Researcher: The site on this carrier domain-containing protein from Gammaproteobacteria mixes exposed hydrophobic side chains with acidic and polar ones. How does a minibinder cover the greasy parts without leaving the charges poorly partnered?

The target is MDKSRVIDILKRIIAEDLDLNIGYDQIDDAASFLEDGLALDSISMAEFINLLEGRFQIRILDEDLETATFCSLDSVAALVQARMAERACEVEA

The 70-residue starting binder is SAERRWRIAMRVLVRLHPEIGRRFPGITRRELIRFIIEPLDEIIAELEGIDEEAAEALRELRRELRRMLQ

In silico complex, binder last:
């Protein structure tokens, strides 16, 4: 799955499942999750992580929990894409 | 460090959130926050004197959650 498709799905989670009153079209592909952007609190971030794990059928590991990754939609999408590629490899083997 | 404390707090929260949601379906966001704070008190008490960085990380999370309830 390419990165643009991952971003599309992540935007849908944000717009539809987190109850932030933000529409899909209002979310930039490189949106910040910090106060200069979407300003996700810790509860919303935890919910987002749990939802994306289910949607993409991946696990976010302890070492993946980095502020540099979870500061923006773009960097989360890159992590998701990498974990999906890793999961696909494991299933084939 | 602040980065490590954030990681500790987020790991705990990511584990607790779905567990409480599963146990208490249909609760409000405020009820969820209250239910998360309760086990934090116990975990913090167990970590004091053992892993002070982890205890401080969870105290920081608890302060954030308490602010959300105001």
């Amino acid at each position: 799955m390419d990165k643009s498709r991952v971003i599309d799905i992540l935007k849908r989670i944000i717009a539809e499942d987190l109850d932030l009153n933000i529409g899909y079209d209002q979310i930039d592909d490189a949106a910040s999750f910090l106060e200069d952007g979407l300003a996700l609190d810790s509860i919303s971030m935890a919910e987002f992580i749990n939802l994306l794990e289910g949607r993409f059928q991946i696990r976010i590991l302890d070492e993946d929990l980095e502020t540099a990754t979870f500061c923006s939609l773009d960097s989360v999408a890159a992590l998701v894409q990498a974990r999906m590629a890793e999961r696909a490899c494991e299933v084939e083997a | 460090s602040a980065e490590r404390r954030w990681r500790i707090a987020m790991r705990v929260l990511v584990r607790l959130h779905p567990e409480i949601g599963r146990r208490f379906p249909g609760i409000t966001r405020r009820e969820l926050i209250r239910f998360i704070i309760e086990p934090l008190d116990e975990i913090i008490a167990e970590l004091e004197g053992i892993d002070e960085e982890a205890a401080e990380a969870l105290r920081e999370l608890r302060r954030e959650l308490r602010r959300m309830l105001q």

Modeller: All the structures and binding effects here come from computation, not measurement. The binder's first helix lies along the target's Ser42 to Asn50 helix and reaches Asp62 to Phe70. Its second and third helices gather around target Asp41, Ser42 and Ile43. The starting design is our initial running best.

Researcher: How does L32V alter the way the binder recognises the target?

Modeller: Predicted recognition worsens. Binder Leu32, in the second helix, grazes target Ile43, whereas the shorter valine makes no lasting contact. Binder Met10 also loses target Ser42 and Ile49, and binder Leu13 loses Ile43. Leucine may help support the neighbouring helix.

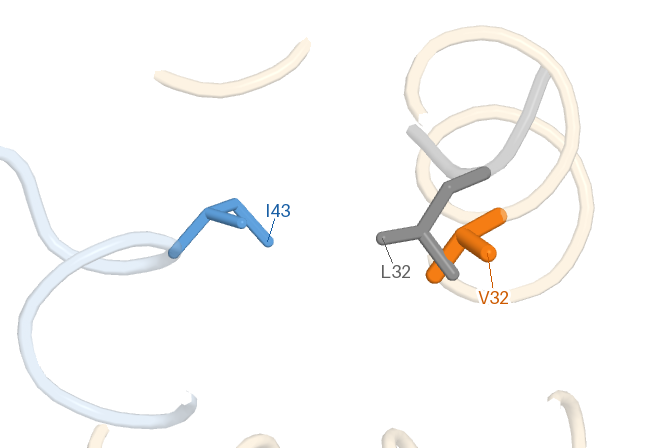
L32V beside target Ile43, with the old side chain gray, the new one orange and target residues blue. Dashes in these pictures mark polar contacts in a single prediction; only those that persist from model to model count as bonds in the text.

Researcher: Is R7A+E64F enhancing, neutral or detrimental to affinity?

Modeller: Strongly detrimental, by prediction. Binder Arg7, in the first helix, hydrogen-bonds to the backbone of target Leu65, which alanine cannot do through its side chain. Binder Glu64, in the third helix, hydrogen-bonds to the backbone and side chain of target Ser42, while phenylalanine just rests against target Asp41. Binder Glu3 loses its bonds to target Thr67 too. The blame cannot be divided between the substitutions.

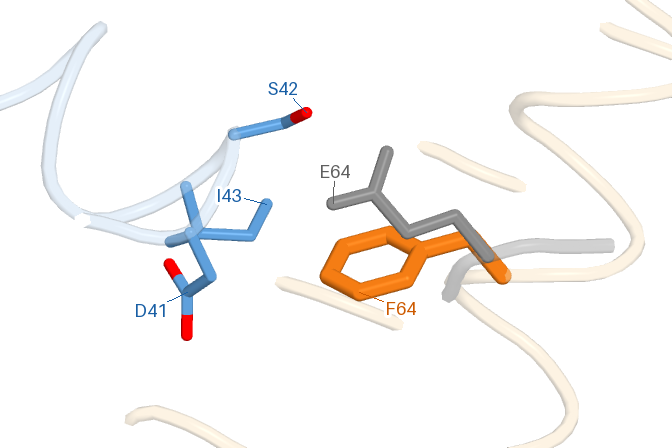
E64F with target Asp41, Ser42 and Ile43.

Researcher: Relative to the running best, is R7Y+R11H a tighter or a looser binder?

Modeller: Much looser, in the model. This removes both Arg7 and the salt bridge from binder Arg11, a helical turn away, to target Asp62. The variant cannot be placed reliably, so its contacts are unknown. Long, positive side chains plausibly suit this acidic stretch better than rings do.

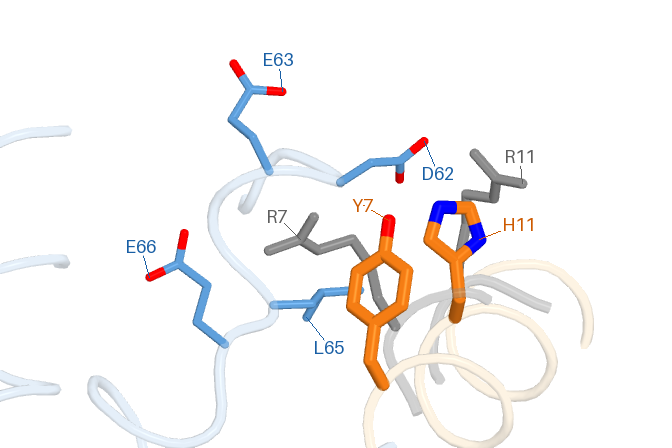
R7Y+R11H with target Asp62, Glu63, Leu65 and Glu66.

Researcher: Is binding worse or better with L13Y?

Modeller: Predicted binding is far worse. Binder Leu13, in the first helix, fits against target Ser42, Ile43 and Ala46. With tyrosine, no dependable binding arrangement emerges. My inference is that the space is too snug for a large ring with a hydroxyl.

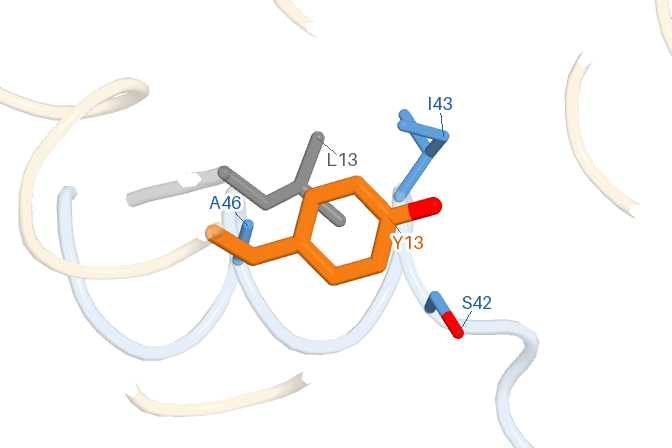
L13Y with target Ser42, Ile43 and Ala46.

Researcher: What does L61M+E64S do to the strength of the complex?

Modeller: It greatly weakens the modelled complex. Binder Leu61, in the third helix, brushes target Ser42, and methionine gives up that contact. Serine at 64 is polar but apparently too short to reproduce glutamate's hydrogen bonds to Ser42. Losing those is a plausible cause, though methionine may contribute.

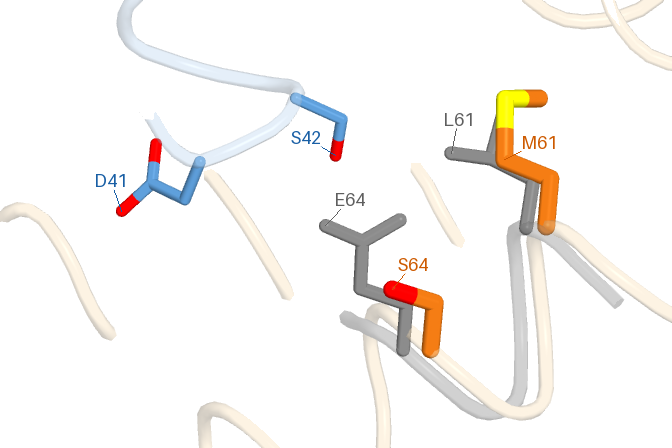
L61M+E64S with target Asp41 and Ser42.

Researcher: How does L65E in the binder affect recognition?

Modeller: Predicted recognition worsens sharply. Binder Leu65, in the third helix, lies against target Ile43. Glutamate still reaches it, but brings a charge to a hydrophobic surface, probably at the cost of shedding water. Binder Met10 also loses target Ser42 and Ile49, and binder Val14 loses its backbone hydrogen bond with target Asn50.

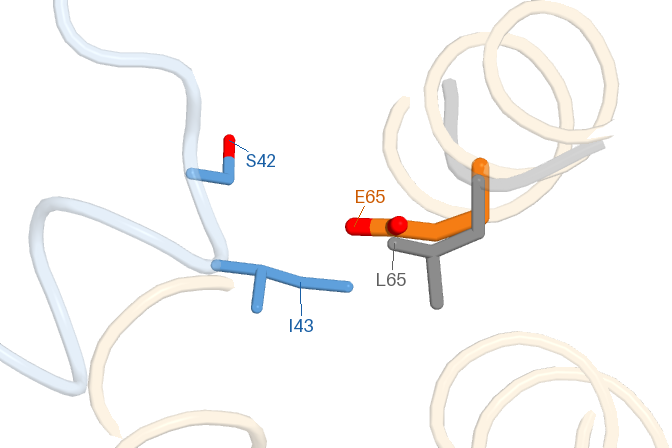
L65E with target Ser42 and Ile43.

Researcher: How would you classify R11H alone?

Modeller: Detrimental to predicted affinity. Histidine still touches target Asp62 and hydrogen-bonds to it, but the salt bridge goes, along with some packing by binder Met10 and Leu13. A mostly neutral ring seems a poor replacement for arginine's charge. The loss is smaller than with R7Y+R11H, suggesting that Tyr7 adds harm in that pair.

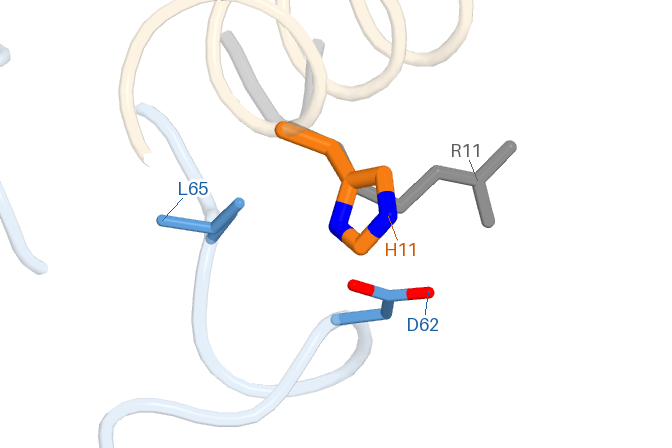
R11H with target Asp62 and Leu65.

Researcher: Is the R11D+H17W variant tighter or looser?

Modeller: It is expected to be much looser. Aspartate at 11 replaces the salt bridge with a negative charge close to target Asp62. Binder His17, further along the first helix, touches target Glu47, and tryptophan spreads onto Ile43 and Asn50 as well, while binder Val14 loses its hydrogen bond with Asn50. Repulsion is a likely factor, but tryptophan's own effect is unresolved.

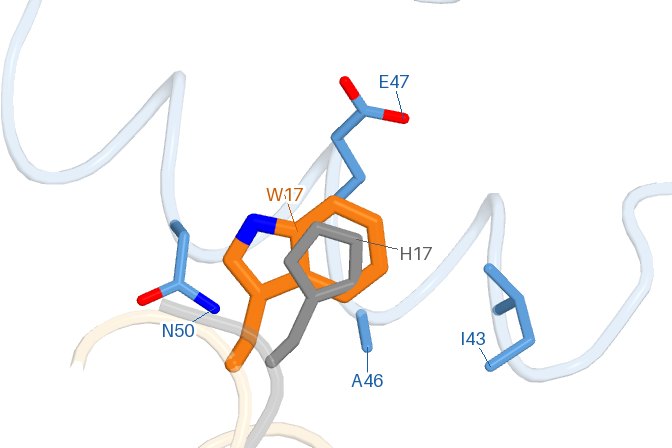
H17W with target Ile43, Ala46, Glu47 and Asn50.

Researcher: Is binding to the target worse or better with P18L+E64K?

Modeller: Far worse, the prediction says, with no trustworthy placement of the binder. Binder Pro18, in the first helix, normally rests against target Asn50, and leucine is bulkier. Lysine at 64 cannot accept hydrogen bonds from target Ser42 as glutamate can. Either substitution could be responsible.

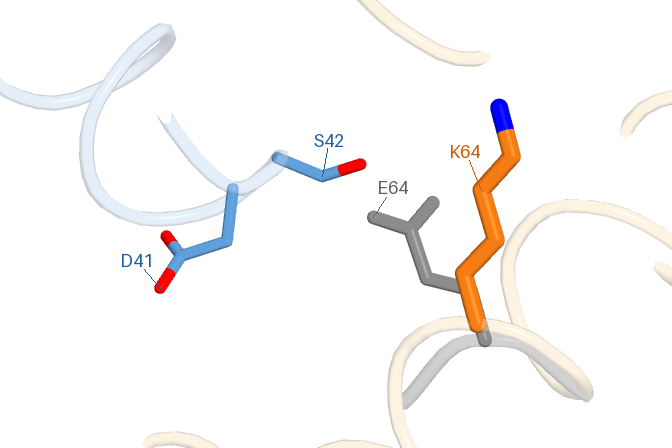
E64K with target Asp41 and Ser42.

Researcher: What does V14I do to the complex?

Modeller: It strengthens the predicted complex and becomes the running best. Binder Val14, in the first helix, contacts target Ala46 and Ile49 and has a backbone hydrogen bond with Asn50. Isoleucine keeps all that and reaches target Leu65, so its extra carbon probably fills a hydrophobic gap. Binder Met10 and Leu13 lose the same contacts as with L32V and R11H, so those losses alone cannot explain the earlier outcomes.

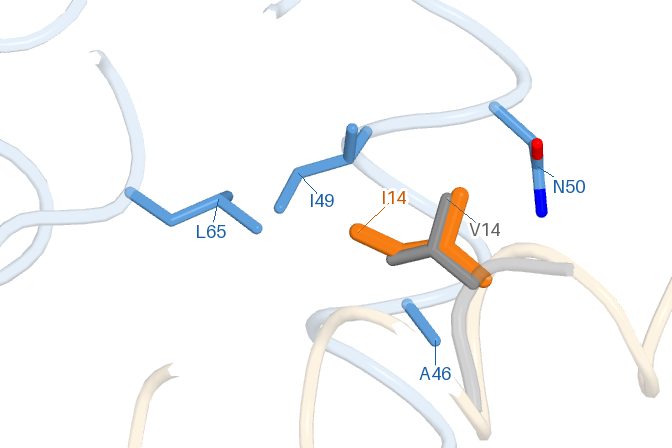
V14I with target Ala46, Ile49, Asn50 and Leu65.

Researcher: With Ile14 in place, how does G21K+I36V alter recognition?

Modeller: Predicted recognition is essentially unchanged, and neither is kept. Binder Gly21, in the first helix, has no stable target contact, and lysine only skims target Glu47, without a salt bridge. At 36, in the second helix, isoleucine and valine both just graze target Ile43. Both positions appear peripheral.

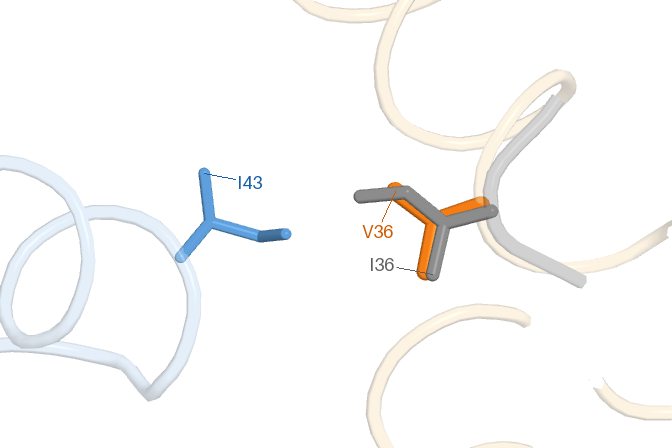
I36V with target Ile43.

Researcher: Is P18A+G21K enhancing, neutral or detrimental?

Modeller: Enhancing, as modelled, and both join Ile14 in the running best. Alanine touches target Asn50 more lightly than proline, and lysine again skims Glu47. Elsewhere, binder Leu13 and Ile33 regain contact with target Ile43. Replacing proline might let the helix settle better, but no round tests P18A alone, so the credit belongs to the pair.

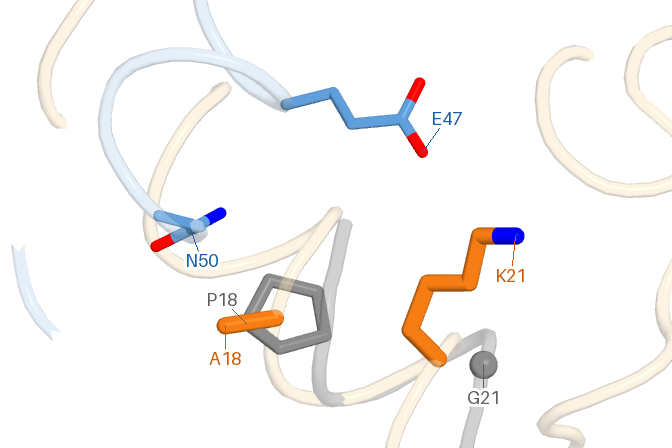
P18A+G21K with target Glu47 and Asn50.

Researcher: Against that running best, is M10T+E64Q tighter or looser?

Modeller: Looser, by prediction. Binder Met10, in the first helix, covers target Ser42, Met45 and Ala46, while the shorter threonine touches only target Leu65. Glutamine at 64 keeps a hydrogen bond to Ser42 but loses the backbone one. Binder Leu13 slips off target Ile43 and Ala46, although binder His17 gains a bond to target Asn50. Poorer packing and weaker hydrogen bonding could both matter.

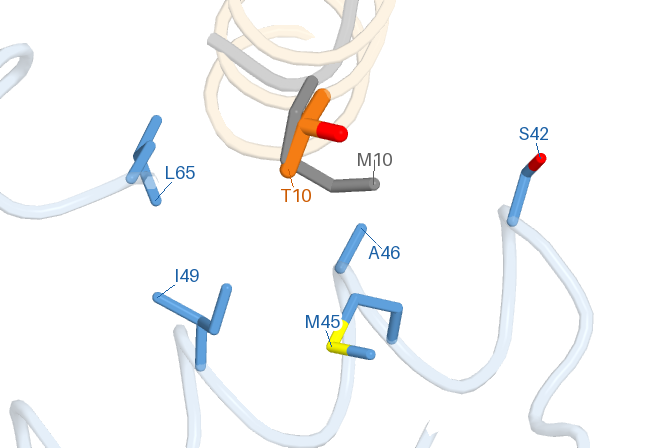
M10T with target Ser42, Met45, Ala46, Ile49 and Leu65.

Researcher: Is binding worse or better with W6L?

Modeller: Computed binding is worse. Binder Trp6, early in the first helix, spans target Leu65, Glu66, Thr67 and Phe70, whereas leucine reaches only Glu66. Binder Glu3 and Arg7 lose their bonds to the target backbone. Arg7 gains a salt bridge with Glu66, but Glu3 comes close to that same negative charge. The broad ring seems to hold this end in register.

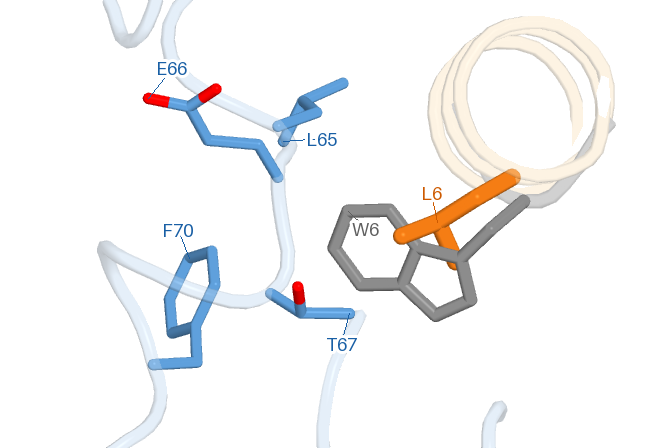
W6L with target Leu65, Glu66, Thr67 and Phe70.

Researcher: What does I36V by itself do to the strength of the complex?

Modeller: Nothing notable is predicted, so Ile36 stays. Valine gives up isoleucine's faint contact with target Ile43, while binder Leu32 settles against that residue, perhaps compensating.

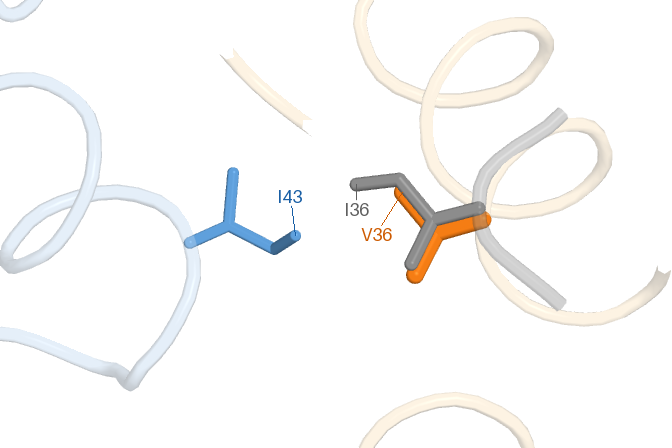
I36V beside target Ile43.

Researcher: How does R15N alter recognition?

Modeller: Modelled recognition is about the same, and Arg15 stays. Neither side chain at this first-helix position engages the target steadily. Unlike Arg11, this arginine has no target partner, which probably makes its charge dispensable.

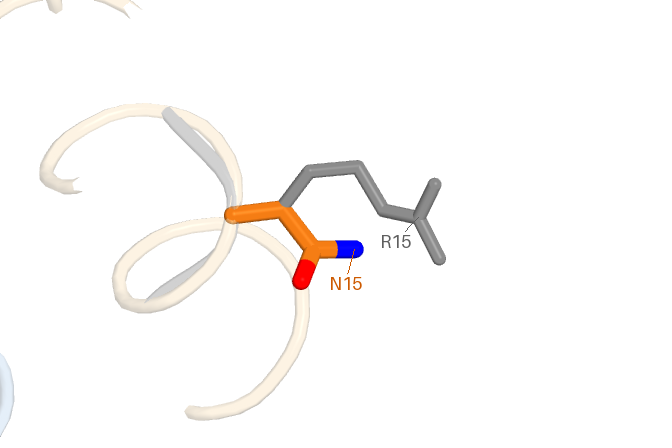
R15N, with no target residue near enough to draw.

Researcher: How would you classify D41N in the binder?

Modeller: Neutral for predicted affinity, and it is not kept. Binder Asp41 sits in the second helix, and neither it nor asparagine makes lasting contact with the target, so removing the charge appears to matter little.

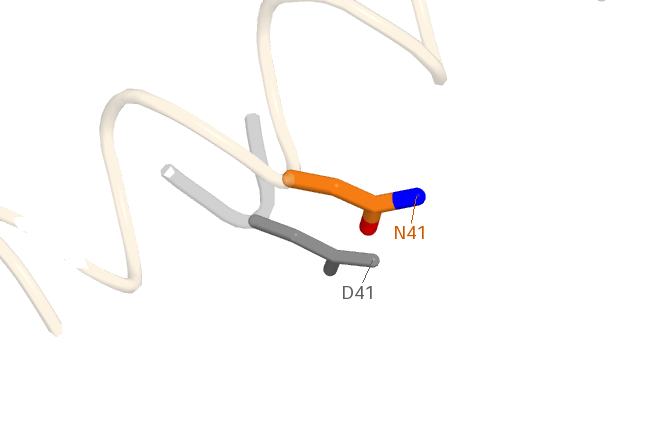
D41N, with no target residue close enough to show.

Researcher: Which design is best overall?

Modeller: The one carrying V14I+P18A+G21K. It is predicted to bind far better than the start, with a confidently modelled interface.

Its sequence is SAERRWRIAMRVLIRLHAEIKRRFPGITRRELIRFIIEPLDEIIAELEGIDEEAAEALRELRRELRRMLQ

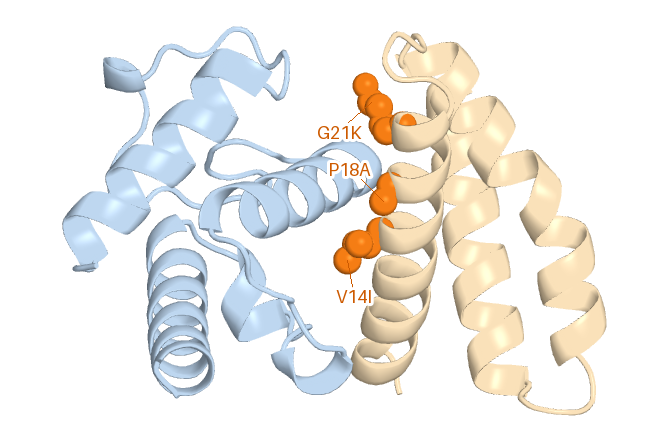
The final complex, with the target pale blue, the binder pale orange and side chains that differ from the start as orange spheres.

Researcher: So what does this target want from a binder?

Modeller: The predictions favor closely fitted hydrophobic side chains along the first helix: broad Trp6 over target Leu65 to Phe70, Leu13 against Ile43 and Ala46, and Ile14 reaching Ala46, Ile49 and Leu65. Binder Leu32 and Leu65 are best left as leucines near target Ile43, and Ala18 with Lys21 is favored as a pair.

Around that core, they favor positive Arg11 facing target Asp62. Keeping binder Arg7 for the target backbone, Met10 for packing and Glu64 for target Ser42 also looks prudent, though that evidence comes from paired substitutions. Binder Glu3 at target Thr67 and binder Arg29 at target Asp41 supply further polar links, never directly varied. Binder positions 15, 36 and 41 tolerate the substitutions tried. The predictions argue against shrinking binder Trp6 or Leu32, putting a bulky ring at 13, removing or reversing the charge at 11, and pressing a carboxylate against target Ile43.